# Tuning a nanobody against a Spirosomataceae monooxygenase

A glutamate sits on a strand of this target, with a tyrosine and a histidine nearby, forming a polar spot in a largely hydrophobic site. The target is an antibiotic biosynthesis monooxygenase from Spirosomataceae, and the binder is a 125-residue nanobody. Nothing here was measured: all structures and effects are predictions.

Target sequence: MITLIATITAKKDAVEAVKAALLNLVKHTIEEPGNIQYVLHQEIENPNIFRFYEQFKDQAAFEYHGQQPYIKAMASNAHLMEKPTVLTFLDLV

Starting nanobody: QVQLQESGGGLVQAGGSLRLSCAASGGRFFLTLMGWFRQAPGKEREFVAASEWYFGQTYYADSVRGRFTISRDNAKNTVYLEMNSLKPEDTAVYYCAAQRSSRDNFQEEKSWDFWGQGTQVTVSS

The two are predicted to dock like this:
Amino acid sequence: MITLIATITAKKDAVEAVKAALLNLVKHTIEEPGNIQYVLHQEIENPNIFRFYEQFKDQAAFEYHGQQPYIKAMASNAHLMEKPTVLTFLDLV
Amino acid sequence: QVQLQESGGGLVQAGGSLRLSCAASGGRFFLTLMGWFRQAPGKEREFVAASEWYFGQTYYADSVRGRFTISRDNAKNTVYLEMNSLKPEDTAVYYCAAQRSSRDNFQEEKSWDFWGQGTQVTVSS
Repeated sequence: MITLIATITAKKDAVEAVKAALLNLVKHTIEEPGNIQYVLHQEIENPNIFRFYEQFKDQAAFEYHGQQPYIKAMASNAHLMEKPTVLTFLDLV
Repeated sequence: QVQLQESGGGLVQAGGSLRLSCAASGGRFFLTLMGWFRQAPGKEREFVAASEWYFGQTYYADSVRGRFTISRDNAKNTVYLEMNSLKPEDTAVYYCAAQRSSRDNFQEEKSWDFWGQGTQVTVSS
């Protein structure tokens, strides 16, 4: 099982555009056979910061996710981001 | 343990092109950022380019922007550096590097977890 938090930081003037793009990822990702969870949150105090809680069955499922057209299309949104996406992999305790 | 193997270095004339490859193997973790640094004789290792796994975002040093293109084949765990319009000042040992977890300060050498052995690129006038 692959569990991670993905943190996305939008530019302050791009928050709604980024939110819309990220919600589109939710729509598609939850249909993937290997996806267990894909939940988007927005920070209350810093609304330009979004956090995904993501779970996939295994490494192959996560790699499949990364190769999908809707994930690849996010490259065109790089100019809307304040900084690189941060991935934090987690173990259950 | 993750191992990085560069290939594609060599001697090329100014104005020419070269393509570097870096294959990752043996890893237990995703390589969320893969990229290239270079070191010219007598200089410190400097950032060249990076490709982010998740959304495919790319980053370039100002000195190479518009001339170099980084790309990534996630199925092969391989990153490529297409170098065009090469100049004598691009002469350096090029090092592949990777991060297990992405960090904000990715332009700093010490933020990278794994390194290749390096491949020599020599640009003659």

Numbering is sequential along each chain, not by an antibody scheme. Changes are always in the binder, and "the parent" means the best design at that point.

## The CDR2 tip and its neighbors

The first mutant was Y54E/F55L. Binder Tyr54 hydrogen-bonded to target Tyr38, Glu54 and His65, while binder Phe55 packed against target Leu25, Ile71, Met74 and Thr85. The pair left a far weaker predicted binder, with no reliable pose. A carboxylate facing the target's glutamate could be repulsive, and leucine fills less space than phenylalanine, but the two effects could not be separated.

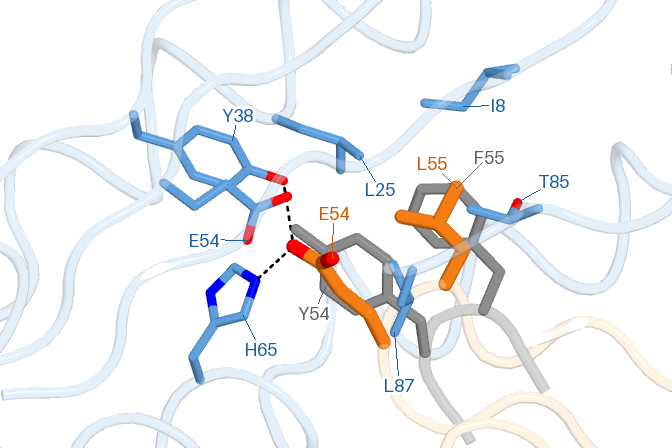
Y54E/F55L near target Leu25, Tyr38, Glu54 and His65, with old side chains gray, new ones orange and target residues blue. Here and below, any dashes link polar atoms that lie close in one sampled model; the text goes by what most predictions agree on, which may be fewer bonds.

F30L/F55V changed the same phenylalanine along with CDR1 Phe30, which lay against target Gln59, Phe62, Glu63 and Phe89. Next to the parent, it was predicted to bind far worse. The model could not place it with confidence. Both replacements were hydrophobic, so greasiness alone apparently could not stand in for these rings.

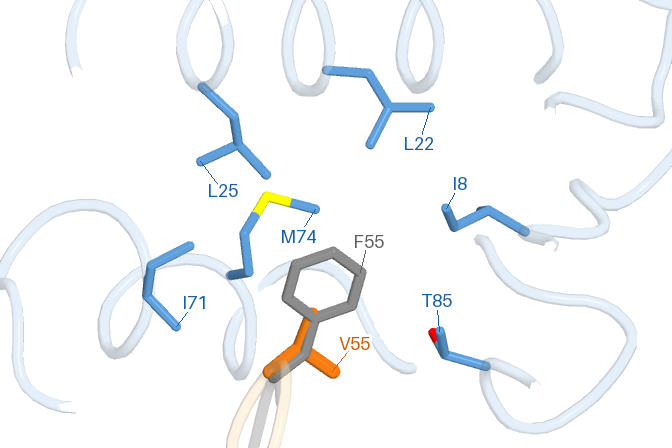
F55V beside target Leu25, Ile71 and Met74.

F55A/Y59I cut Phe55 back to a methyl group and replaced binder Tyr59, which rested on target Pro84. Predicted engagement was greatly reduced, again without a dependable pose. Phe55 was the common factor so far, suggesting that its hydrophobic patch needed filling.

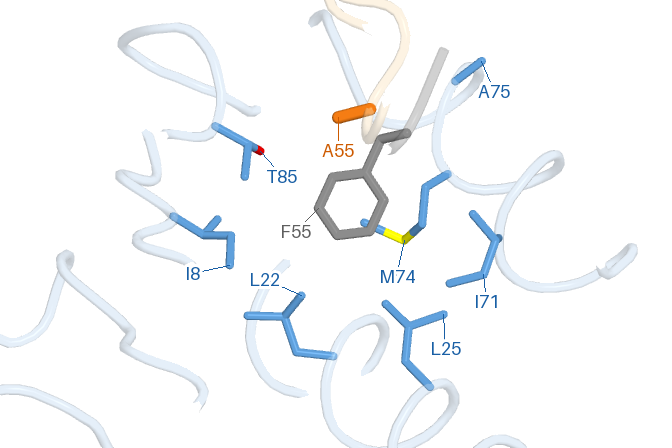
F55A beside target Leu25, Ile71, Met74 and Ala75.

## CDR3 and the polar contacts

In S101G/F106V, binder Ser101 had only grazed target Leu87 and Phe89, and Phe106 had packed on target Pro84. Per the model, binding moved neither up nor down, and the parent was kept. Gly101 remained marginal, Val106 still reached the proline, and binder Ser102 gained a hydrogen bond to the target's Leu87 backbone. A smaller hydrophobe seemed adequate at 106.

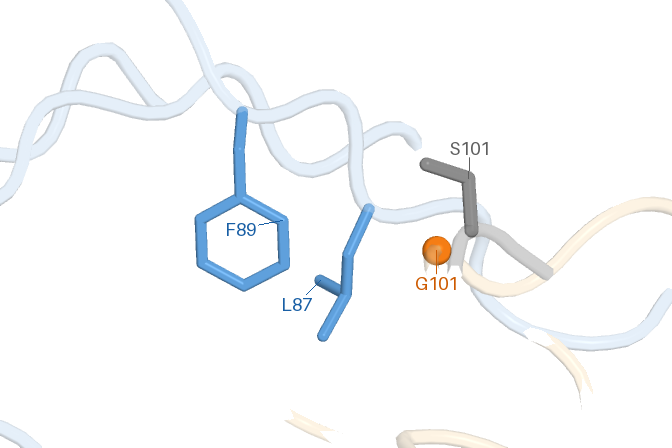
S101G near target Leu87 and Phe89.

Y54F/D104N removed the hydroxyl with which Tyr54 bonded to the polar spot, and neutralized binder Asp104, the salt-bridge partner of target Lys83. This mutant was predicted to be strongly affinity-lowering, and no trustworthy complex emerged. Covering polar groups with a ring that cannot satisfy them is a plausible cause, though the lost charge may have contributed.

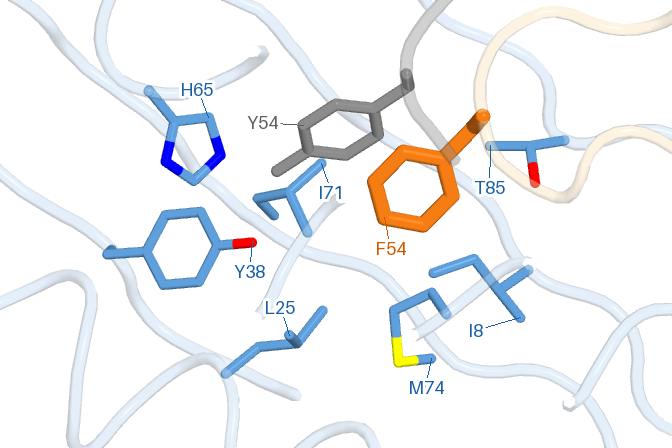
Y54F near target Tyr38, His65 and Ile71.

## CDR1 and the target's last strand

T32Q/F106W enlarged binder Thr32, which packed on target Leu87 and Phe89, and Phe106, over target Pro84. It produced tighter predicted binding and became the parent. Gln32 kept the Leu87 contact and hydrogen-bonded to the target's Thr85 backbone, as binder Glu52 now did too, while Trp106 stayed on Pro84. The longer amide probably helped by reaching exposed backbone, but the larger ring may share the credit.

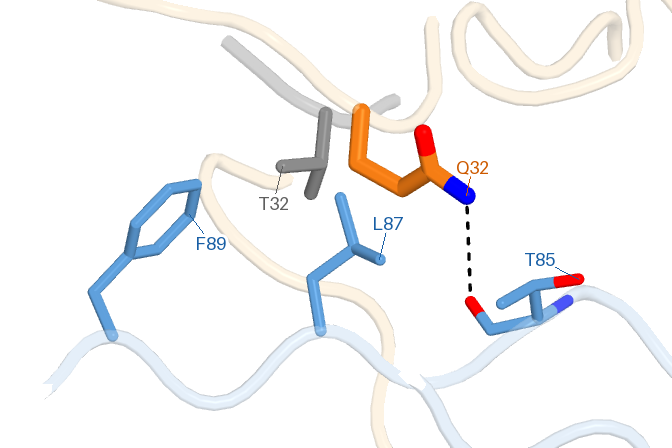
T32Q beside target Thr85, Leu87 and Phe89.

F30E/Y59V put a charge in place of Phe30, now against target Phe62, Leu87 and Phe89, and shortened Tyr59 on target Pro84. It left an equally good binder in the prediction and was not adopted. Glu30 made no lasting contact, Val59 held on to the proline, and binder Phe29 picked up target Gln59. The ring at 30 looked dispensable, perhaps because neighbors could compensate.

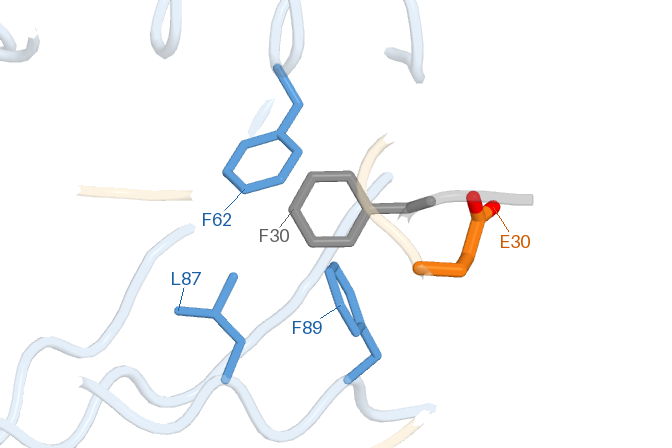
F30E near target Phe62, Leu87 and Phe89.

F30I/S101P replaced that ring again, together with Ser101, which just brushed target Leu87. Next to the parent, it was expected to bind equally well, so neither change was kept. Ile30 packed on target Phe62 and Pro101 on target Phe89, while binder Ser102 made a backbone hydrogen bond with target Leu87. The new contacts may simply have offset those lost with the ring.

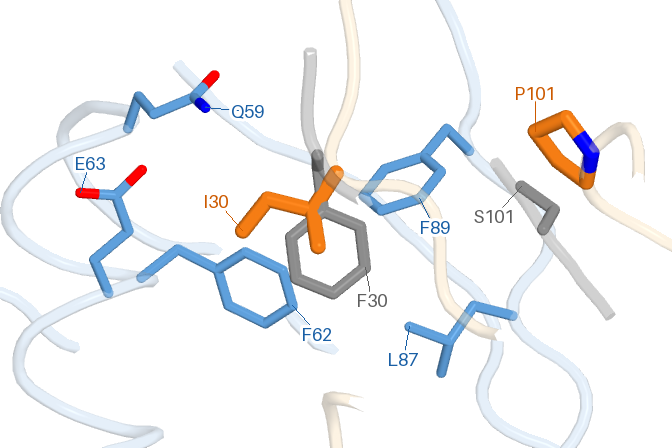
F30I/S101P near target Phe62, Leu87 and Phe89.

## The helix and loop at the rim

Q57S/T58G trimmed two CDR2 residues. Gln57 had hydrogen-bonded to the target's Met74 backbone and packed on Ala75 and Ala78, and Thr58 had skimmed Ala78. Predicted engagement improved, and this became the parent. Ser57 kept only Ala78, Gly58 stayed peripheral, and binder Glu52 gained packing on target Pro84 and Thr85. Binder Phe55 lost its backbone bond to target Ala75, so the contacts did not readily explain the gain. Smaller residues may have let the loop settle differently.

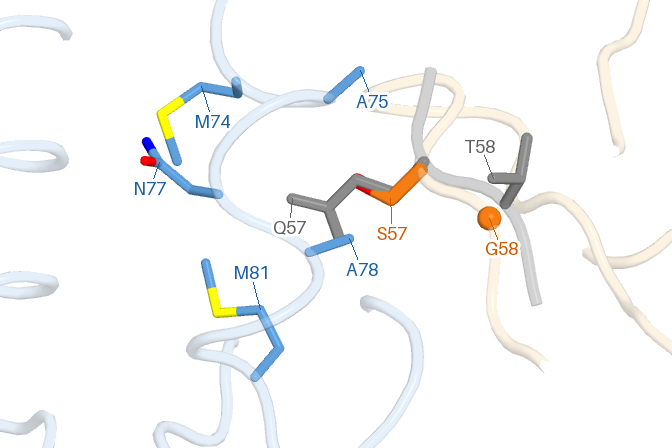
Q57S/T58G beside target Met74, Ala75 and Ala78.

F30I/S102P changed Phe30, then on target Leu87 and Phe89, and Ser102, in faint contact with target Pro84, Thr85 and Val86. Per the model, binding moved upward, and both changes were carried forward. Ile30 retained Phe89, and Pro102 packed on Pro84 and Val86. Proline offers a nonpolar ring and stiffens a loop, which could suit this surface. F30I had earlier been part of a neutral pair, making S102P the likelier contributor, though it was never tried alone.

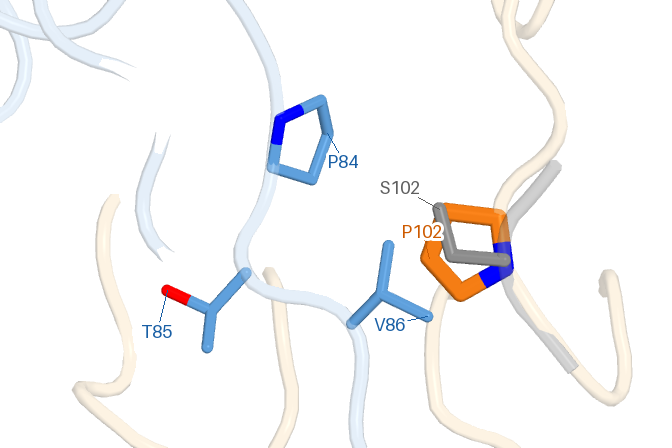
S102P beside target Pro84, Thr85 and Val86.

Q32W/D104L replaced two polar residues with hydrophobes. Gln32 by now both packed on target Leu87 and bonded to its backbone, and Asp104 still paired with target Lys83. The mutant was predicted to be affinity-lowering. Trp32 found no stable contact, Leu104 merely lay against the lysine, and binder Tyr54 lost target His65. Added bulk apparently could not make up for the missing polar interactions.

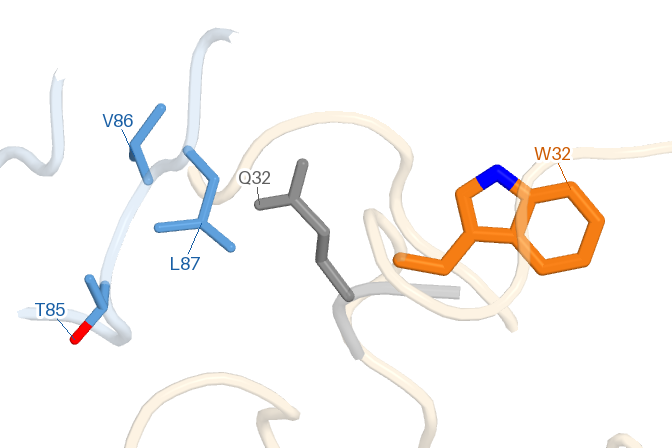
Q32W near target Thr85, Val86 and Leu87.

L33V/D104E shortened binder Leu33, on target Pro84, and lengthened the acid paired with target Lys83. It produced equivalent predicted binding, and the parent stayed. Val33 kept the proline, while Glu104 hardly reached the lysine and binder Trp106 packed against it instead. This suggested that the salt bridge was not essential.

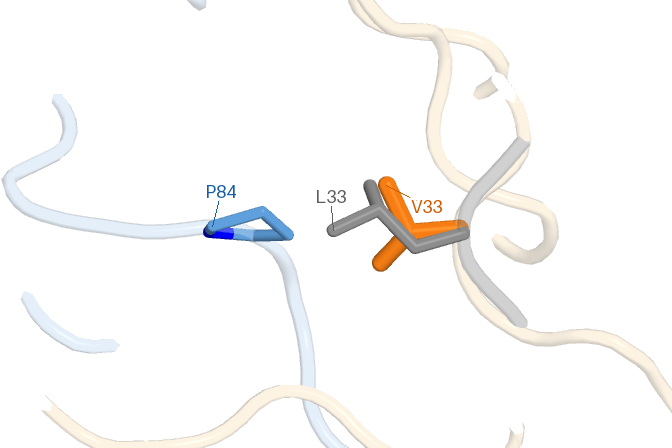
L33V beside target Pro84.

L33Q/E52R made Leu33 polar and reversed the charge of binder Glu52, which hydrogen-bonded to both the side chain and backbone of target Thr85. That left a far weaker predicted binder with no credible pose. Arginine's side chain cannot accept hydrogen bonds as glutamate's does, and glutamine is a poorer partner for target Pro84, so either could have been responsible.

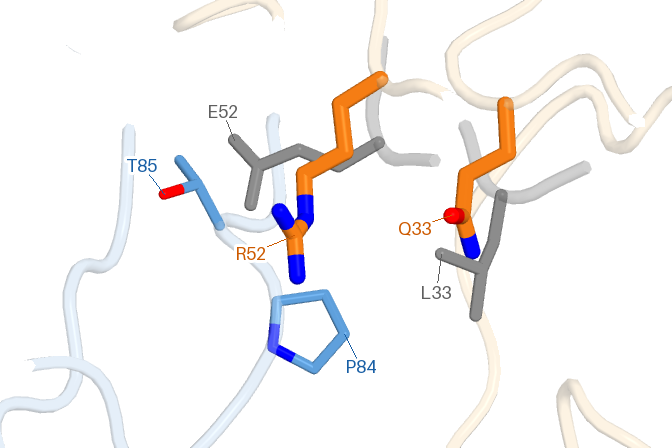
L33Q/E52R near target Pro84 and Thr85.

## The hydrophobic patch and the polar spot

F55D/S101T put an acid in place of Phe55, which packed on target Leu25, Ile71 and Met74, and branched Ser101, barely in reach of target Val86 and Leu87. Next to the parent, it was predicted to bind far worse. Asp55 lost Leu25, Thr101 remained marginal, and binder Tyr54 lost its bonds to target Tyr38 and Glu54. Since 101 had tolerated other residues, a charge in the hydrophobic patch was the likely problem.

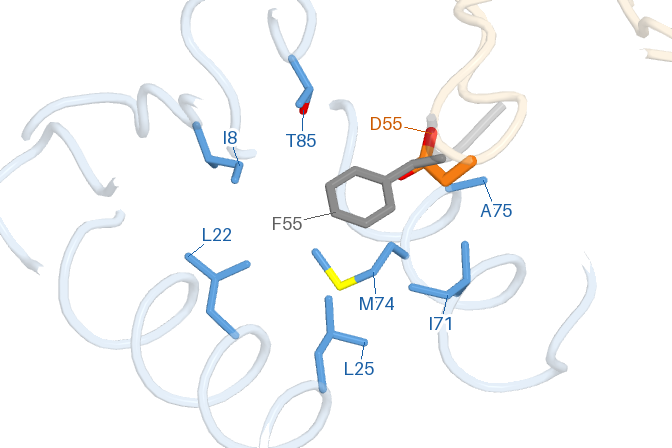
F55D among target Leu25, Ile71 and Met74.

Y54L/Y59E replaced Tyr54, still bonded to all three residues of the polar spot, and Tyr59, on target Lys83 and Pro84. Modelled engagement fell sharply. Leu54 only grazed target Ile71, Thr85 and Leu87, and Glu59 scarcely met target Ala78. Leucine has neither tyrosine's reach nor its hydroxyl, which probably explained much of the loss.

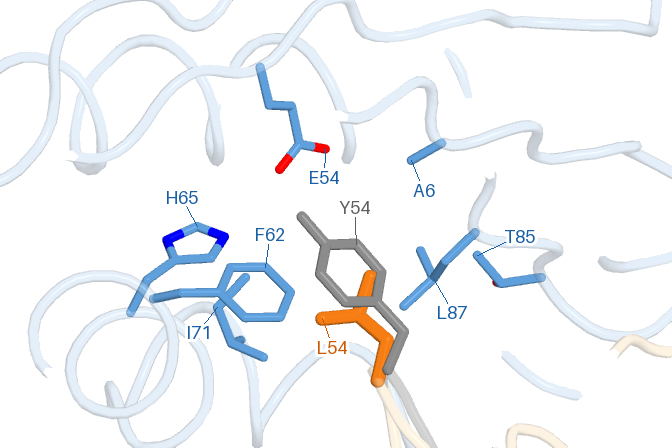
Y54L near target Glu54, His65, Ile71 and Leu87.

F55S/Y59V shrank Phe55 in its hydrophobic patch and Tyr59 on the target's Lys83 and Pro84. Per the model, binding moved steeply downward. Ser55 touched only target Met74, Val59 lost steady contact, and binder Tyr54 no longer bonded to target Glu54. Y59V had been tolerated in an earlier parent, pointing to the underfilled patch as the main cause.

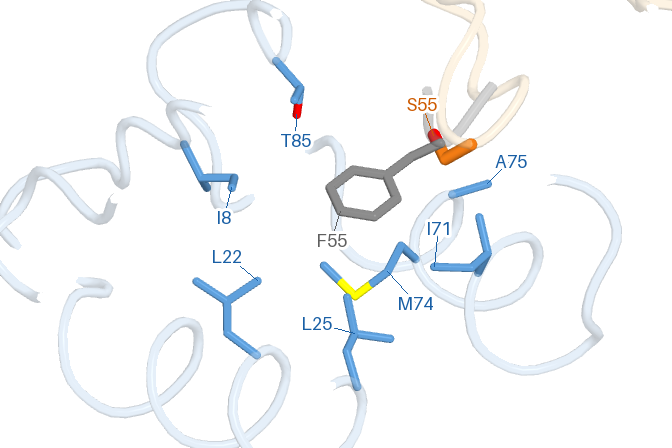
F55S among target Leu25, Ile71 and Met74.

F55Y/D104E added a hydroxyl to the ring on target Leu25, Ile71 and Met74, and extended the acid facing target Lys83. It was predicted to be affinity-lowering, though less severely than the other mutants at 55. Tyr55 kept those contacts and added target Thr85, and Glu104 formed the salt bridge, but binder Tyr54 lost its bond to target Tyr38. As D104E had been tolerated before, the extra hydroxyl probably disturbed the fit.

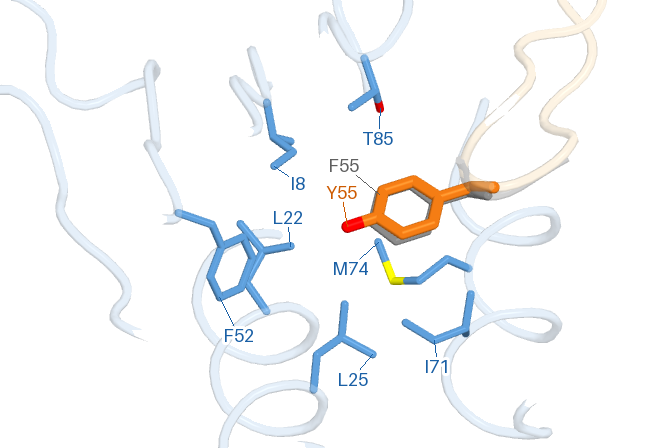
F55Y among target Leu25, Ile71, Met74 and Thr85.

W53K/F55K put lysines in place of binder Trp53, which packed on target Phe62 and Leu87, and of Phe55 in the neighboring patch. It produced far looser predicted binding. Lys53 made no persistent contact, Lys55 kept only target Ile71, and binder Tyr54 again lost target Tyr38. Flexible, charged chains seemed poor substitutes for rings on these nonpolar surfaces.

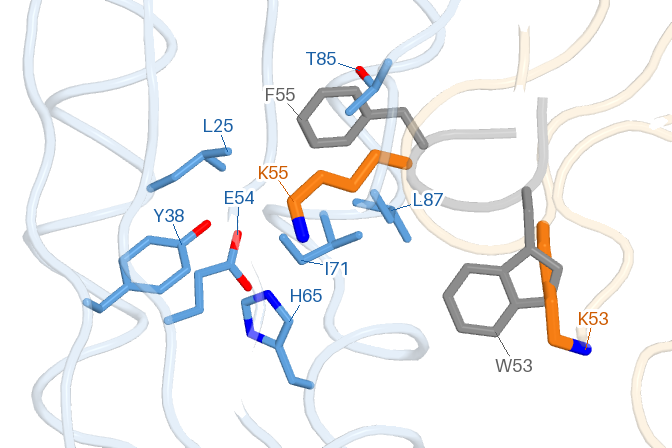
W53K/F55K near target Leu25, Tyr38, Ile71 and Leu87.

## What this target wants

The best design carried F30I/T32Q/Q57S/T58G/S102P/F106W. It was predicted to bind far better than the start, with a confidently modelled interface.

Final nanobody: QVQLQESGGGLVQAGGSLRLSCAASGGRFILQLMGWFRQAPGKEREFVAASEWYFGSGYYADSVRGRFTISRDNAKNTVYLEMNSLKPEDTAVYYCAAQRSPRDNWQEEKSWDFWGQGTQVTVSS

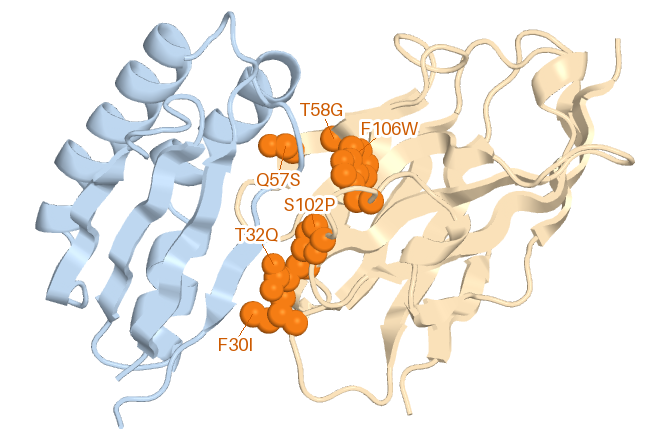
The final complex, with the target pale blue, the binder pale orange and side chains that differ from the start as orange spheres.

The predictions favor an interface built on CDR2: tyrosine at binder position 54 to bond with target Tyr38, Glu54 and His65, and phenylalanine at 55 to cover target Leu25, Ile71 and Met74. Every mutant that altered either was predicted to bind worse, although each carried a second change. On more limited evidence, they also favor Trp53 against target Phe62 and Glu52 against target Thr85.

Around that core, the model preferred glutamine at 32 for the target's strand backbone, small residues at 57 and 58, and proline at 102, with nonpolar side chains at 33 and 106 around target Pro84. Positions 30 and 101 were permissive, and either acid served at 104. The things to avoid are losing the hydroxyl at 54, putting anything smaller, polar or charged at 55, and bringing positive charge into 52 or 53.